User: The target is a bacterial protein of the cold-shock DNA-binding family.

Target sequence: MLLGKVKWFNNAKGYGFIVAEDGVDVFVHYSVIQMEGFRTLREGQLVRYEATEGPKGRLATRVIPRVEDDEPSQA

Starting minibinder sequence: SPSGSLSEATRKAMMAEIKAAADELFDEWEEDMKKAAAKGPISRAELLAHLWELLDKIMDKIDEIEAKYRS

Here is the predicted structure of the unmutated complex.
């Protein structure tokens, strides 16, 4: 799993880009995002991901958002 | 990358244009996926192949738009 940061994400349509540590953009479709209940990503959000390289760029094959990684027990 | 000194206003305009173009390409892609899904379940490999086609088009459009803002 690699570390990346959301560059932008269209939450209405479910696609966008993250930027890898080496500065290269990685395309993300919502179908590869593994999260409970929430399929929203926001600019600057840290994610872990797997991707494949192709002739025109990188395509994410799995994305794990780190939403509220140390979430307090507010409930 | 030589784009490191673009103004904030210019970067925002360029990114807005990129997002609008990507949205248009994504809408076309979704129509193609609806047609494919009407024929039966789509495998993961098939979905990824379609996503590669979309990415190719988006990256070509991004290159085109970025070149316009640098000319």

Reply: Every structure and effect described here rests on a computational prediction of the interface, not on measurement.

User: What do the binder substitutions R44D and M59F do together?

Reply: Computed binding goes down sharply, so the starting design remains the incumbent, the best so far. Both positions lie in binder helix 2. R44 hydrogen-bonds to the backbone of target T61, whereas the shorter aspartate finds no lasting partner. F59 keeps methionine's contacts with target F17 and K56 and adds D25 and G57, but binder D56 loses its salt bridge to target K56. Either substitution could be responsible.

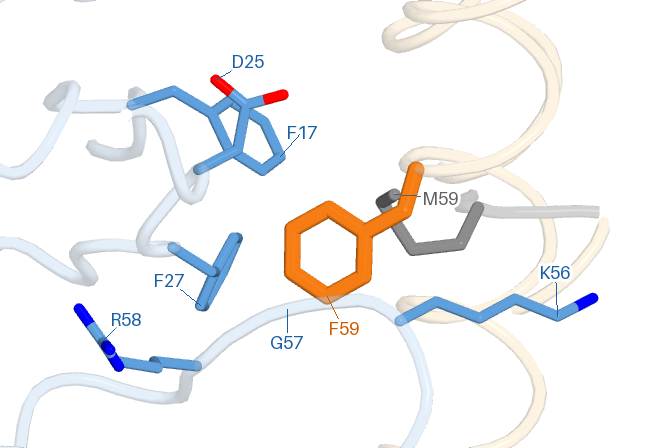
M59F is shown near target F17, D25, K56 and G57, with the old side chain gray, the new one orange and target residues blue. The close-ups each come from a single predicted structure, whose polar contacts are dashed; the text counts only contacts that most of the models share.

User: What about A22V, in helix 1?

Reply: The modelled interaction gets much weaker. Valine rests against target Y15 as alanine does, but neighbouring binder D23 loses a hydrogen bond to that tyrosine, and binder D60 loses its salt bridge to target K56. The extra bulk may disturb a close fit around Y15.

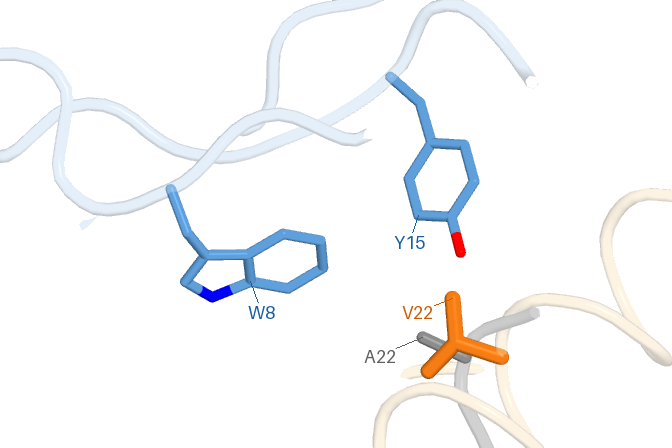
A22V is shown beside target W8 and Y15.

User: How does M15I fare, in the same helix?

Reply: Computed binding drops steeply. M15 only grazes target W8, and isoleucine makes no consistent contact. So small a difference does not explain the size of the loss.

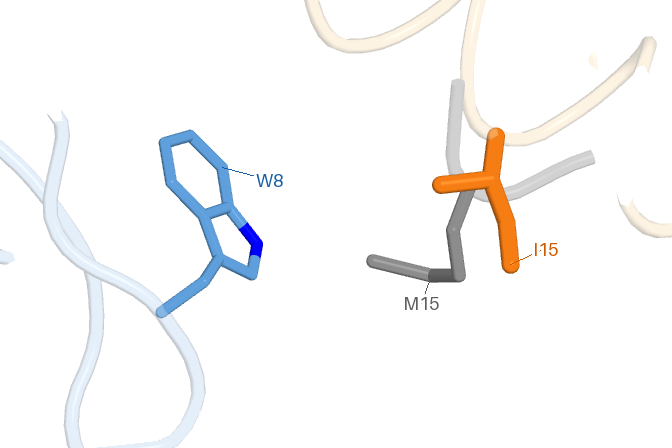
M15I is shown with target W8.

User: And F26V, also in helix 1?

Reply: Computed binding goes up, and this candidate becomes the incumbent. F26 lies against target K13, Y15 and H29, while valine touches only Y15. In helix 2, binder L47 and L48 gain contacts with target S31 and T61 respectively, as binder L55 and I58 leave target F17. The smaller side chain may let the helices settle differently on the target.

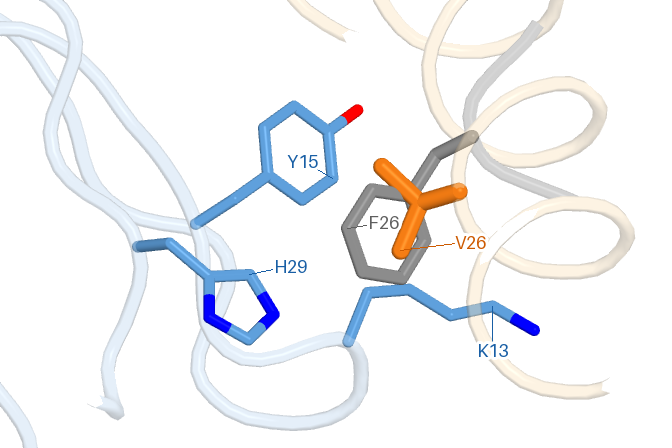
F26V is shown among target K13, Y15 and H29.

User: With V26 in place, what comes of L48D plus M59Y?

Reply: The modelled interaction becomes far weaker. Aspartate gives up L48's packing against target T61, and position 59 trades target K56 for F17. Binder R44 also loses its hydrogen bond, and binder L47 parts from target S31. A charge at 48 may unseat this end of helix 2, though the tyrosine could contribute too.

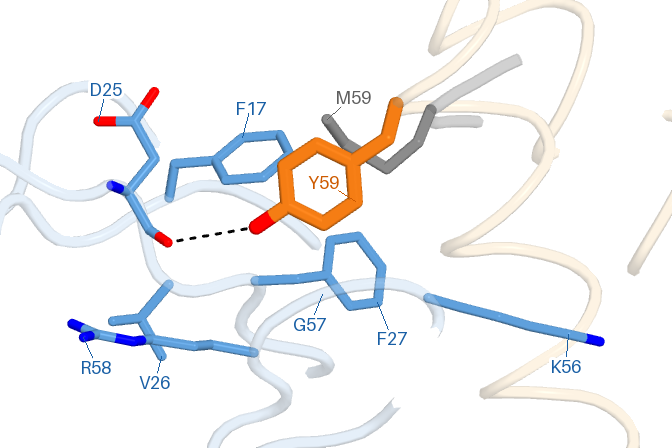
M59Y is shown with nearby target residues, including F17 and K56.

User: What happens with L47D and L55M, both in helix 2?

Reply: Computed binding goes down. Aspartate loses L47's contact with target S31, while methionine keeps L55's contacts with target F27 and L59 and adds G57. The lost packing at 47 looks the likelier cause, but this candidate does not separate the substitutions.

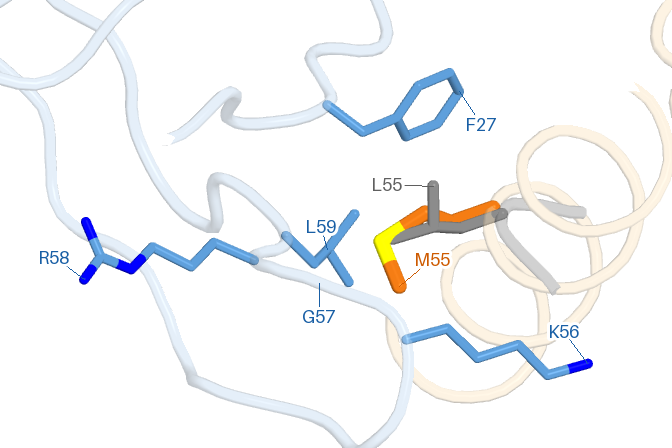
L55M is shown near target F27, G57 and L59.

User: What does D23Y do in helix 1?

Reply: It makes the modelled interaction much weaker. In the incumbent, D23 hydrogen-bonds to target N10 and Y15 and sits against K13. The tyrosine candidate cannot be placed reliably, so its contacts are unknown. A large ring plausibly cannot fit where a compact carboxylate accepts hydrogen bonds.

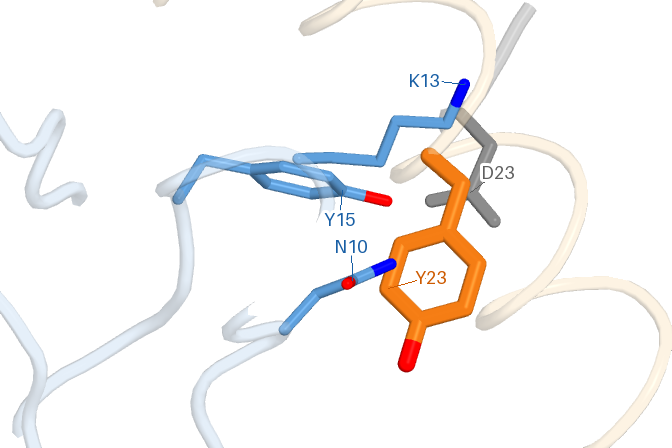
D23Y is overlaid on the incumbent's pose beside target N10, K13 and Y15.

User: And L54Y, in helix 2?

Reply: Computed binding falls a long way. L54 makes a nonpolar contact with the ring of target F27, and with tyrosine the prediction yields no trustworthy arrangement of the complex. The site may lack room for a larger side chain with a polar tip.

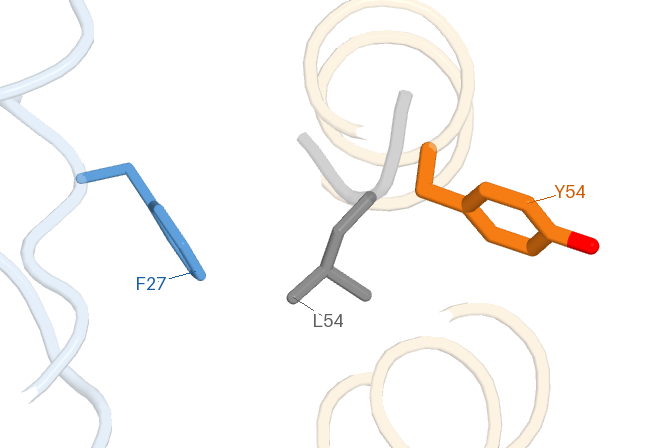
L54Y is shown next to target F27.

User: How does the candidate with L55Q and D56S compare?

Reply: Computed binding is about level, and the incumbent stays. Glutamine keeps L55's contact with target F27, loses target L59 and hydrogen-bonds to the backbone of target K56. Serine gives up D56's salt bridge and only brushes that lysine. The gains and losses may cancel, or the salt bridge may be worth little.

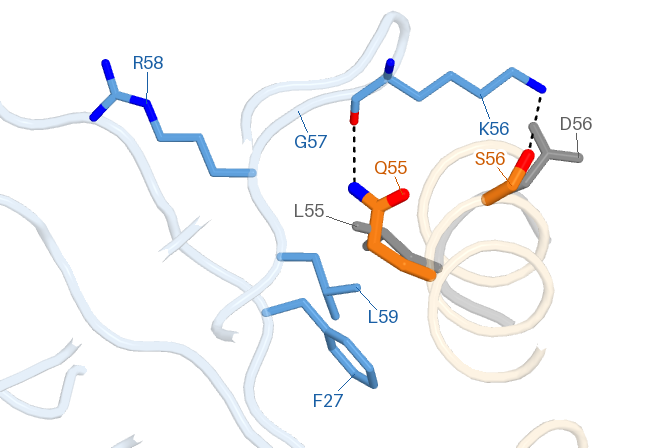
L55Q and D56S are shown with target F27, K56 and L59.

User: What about W52M with D56G, in that same helix?

Reply: The modelled interaction gets stronger, and both substitutions join F26V in the incumbent. W52 spreads over target T52, E53, G54, G57 and L59, whereas methionine touches just G54 and L59. Glycine forfeits the salt bridge to target K56, yet binder L55 now also reaches target G57 and R58. Less bulk may let helix 2 sit closer to this stretch, although neither substitution can be credited alone.

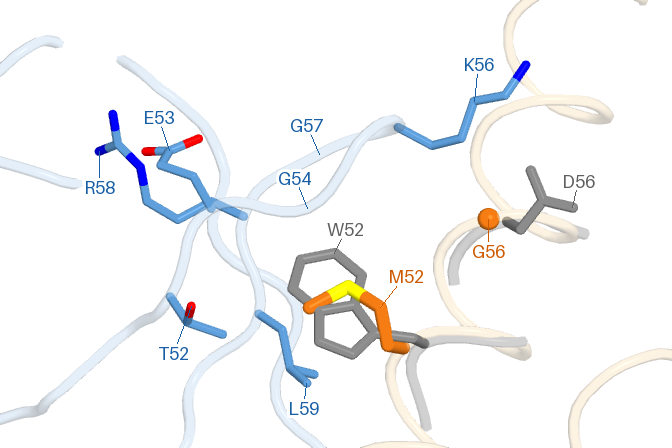
W52M and D56G are shown near target T52, G54, K56, G57, R58 and L59.

User: On that design, what is the effect of M15F and A22M?

Reply: Computed binding goes down heavily. The incumbent's M15 skims target W8 and its A22 lies against target Y15, but this candidate has no dependable placement. Crowding at 22 would agree with A22V, though M15I shows that position 15 is sensitive as well.

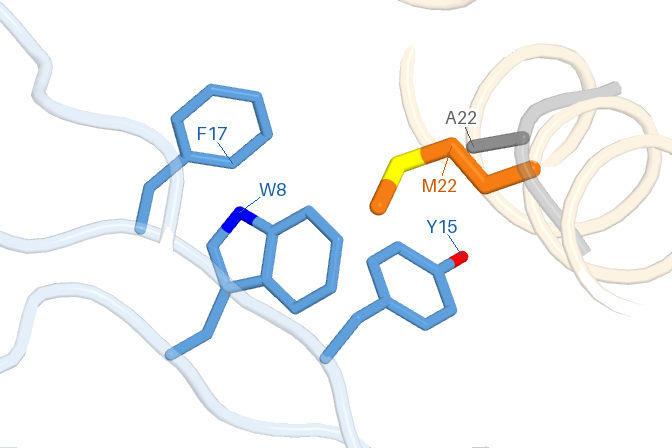
A22M is superimposed on the incumbent's pose near target W8, Y15 and F17.

User: What does L47E do?

Reply: The modelled interaction weakens. Glutamate replaces leucine's packing against target S31 with a hydrogen bond to it. That bond may not repay the cost of drawing a charged group partly out of water, and a preference for nonpolar packing here would also fit the candidate carrying L47D.

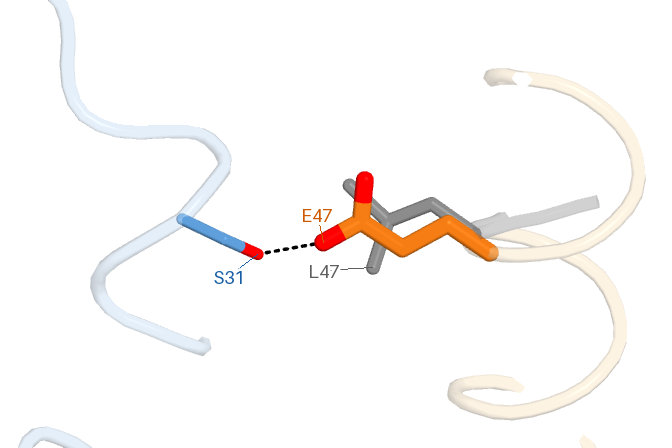
L47E is shown beside target S31.

User: And L55M by itself?

Reply: Computed binding is essentially unchanged, so leucine stays. Methionine keeps the contacts with target F27, G57 and L59 and exchanges R58 for K56, apparently filling the space about as well. This points further toward L47D as the harmful part of the earlier pair, although the incumbent has since changed.

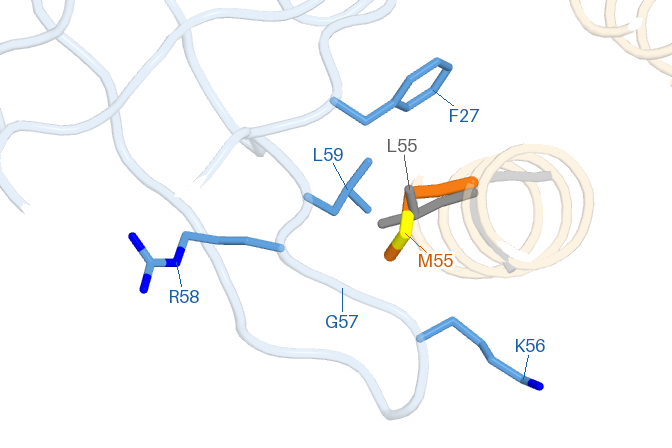
L55M is shown with target F27 and K56 through L59.

User: What happens with M52Y?

Reply: The modelled interaction gets far weaker. M52 nestles against target G54 and L59, while the tyrosine candidate's position on the target is uncertain. A rigid ring may fit less easily than a flexible chain, but size alone is no explanation, since earlier designs accommodate tryptophan here.

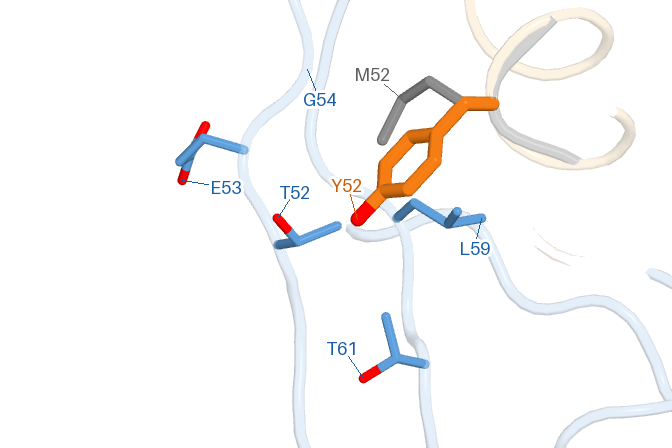
M52Y is laid over the incumbent's pose near target T52, G54 and L59.

User: How about D23E?

Reply: Computed binding drops sharply. Glutamate keeps the negative charge, but no reliable complex emerges to show whether D23's hydrogen bonds to target N10 and Y15 survive. Charge alone seems insufficient, and the extra methylene may carry the carboxylate past its partners.

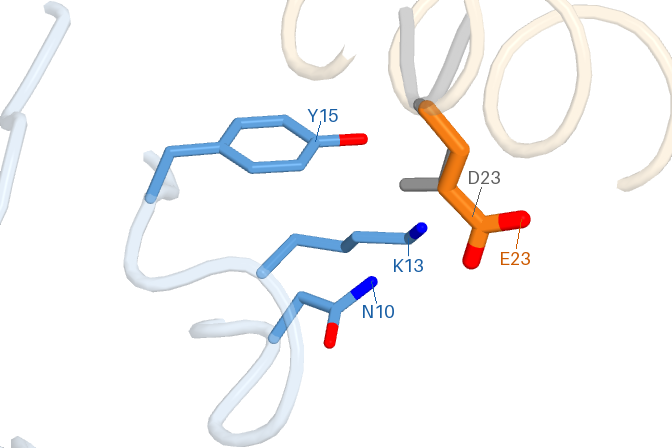
D23E is overlaid on the incumbent's pose with target N10, K13 and Y15.

User: What do R44Y and L55E do together?

Reply: They weaken the modelled interaction. Tyrosine preserves the hydrogen bond to the backbone of target T61. Glutamate still touches target F27 and G57 and hydrogen-bonds to the backbone of K56 and G57, but loses leucine's packing against target R58 and L59. Binder M52 also leaves target G54. The lost packing may outweigh the new bonds, though R44Y could share the blame.

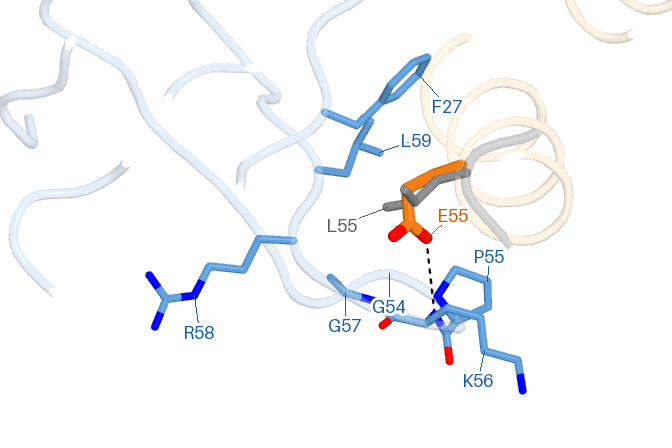
L55E is shown near target F27, G54, K56, G57, R58 and L59.

User: What is the result of D23Q?

Reply: Computed binding goes down by a wide margin. D23's hydrogen bonds to target N10 and Y15 give way to a complex too uncertain to interpret. Glutamine, glutamate and tyrosine are all longer than aspartate, which suggests that this site depends on its short reach.

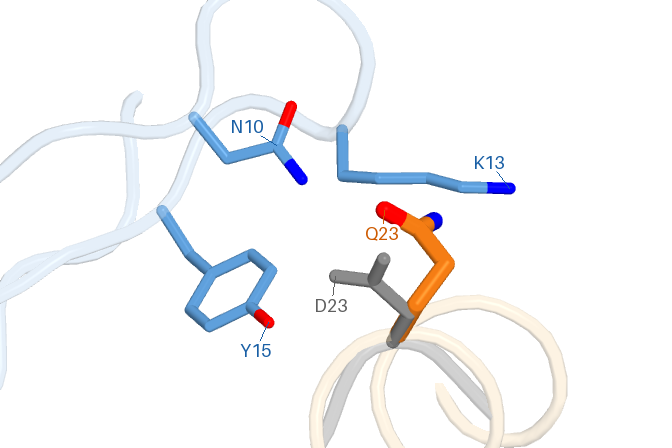
D23Q is superimposed on the incumbent's pose beside target N10, K13 and Y15.

User: And A36K, in helix 1?

Reply: The modelled interaction holds roughly steady, and the substitution is not carried forward. Neither alanine nor lysine makes a persistent contact with the target, which is probably why the added length and charge matter little.

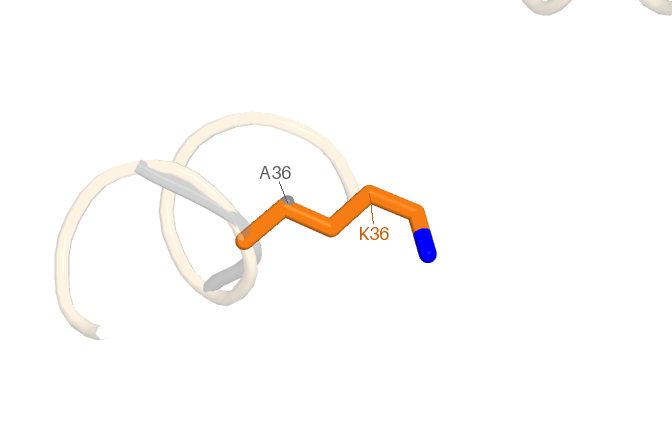
A36K is shown with no target residue close enough to draw.

User: What does L51F do in helix 2?

Reply: Computed binding goes down. Phenylalanine keeps leucine's contacts with target H29 and L59, and binder M52 and I58 gain target T52 and F17 respectively. However, binder R44 and L48 both lose hold of target T61. The larger ring may lever that end of the helix away.

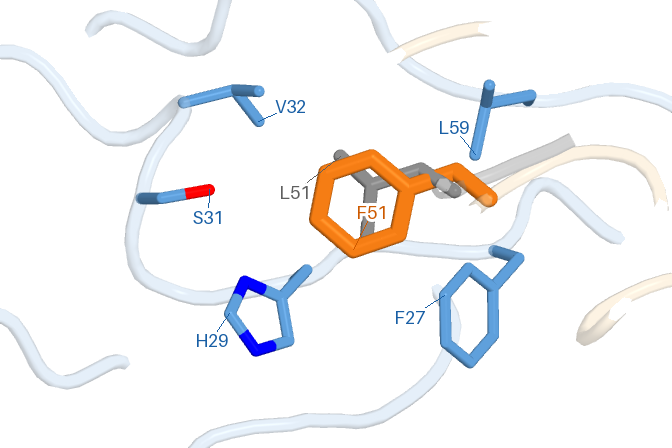
L51F is shown among target F27, H29, S31, V32 and L59.

User: Which design is best overall, and what does this target want from a binder?

Reply: The best carries F26V, W52M and D56G. Its computed binding is far stronger than the starting design's, and its interface is predicted with confidence.

Final sequence: SPSGSLSEATRKAMMAEIKAAADELVDEWEEDMKKAAAKGPISRAELLAHLMELLGKIMDKIDEIEAKYRS

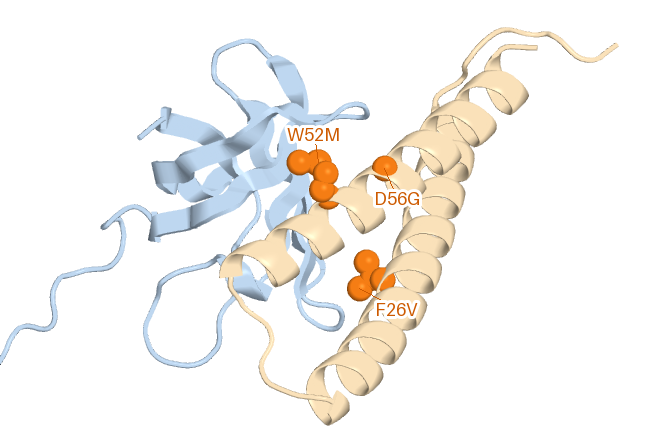
The final complex is shown with the target pale blue, the binder pale orange and the positions of F26V, W52M and D56G as orange spheres.

On binder helix 1, the predictions favor aspartate at 23, hydrogen-bonded to target N10 and Y15, with small side chains at 22 and 26, alanine and valine, against Y15. They also favor keeping M15, for reasons the contacts leave unclear. Binder K19, D27 and W29 meet target W8, K13 and H29 respectively, though no candidate varies them.

On helix 2, they favor nonpolar, nonaromatic side chains: leucines at 47, 48, 51 and 54 facing target S31, T61, H29 and F27 respectively, leucine or methionine at 55, and methionine at 52 paired with glycine at 56. Binder I58 and M59 extend this surface over target F27 and F17. At its ends, binder R44 bonds to the backbone of target T61 and binder D60 pairs with target K56, while the salt bridge from binder position 56 appears dispensable.

The predictions argue against longer side chains at 23, more bulk at 22, acidic residues at 47 and possibly 48, phenylalanine at 51, and tyrosine at 52 or 54. Overall, they appear to favor a close fit of both helices over extra contacts from any single large side chain.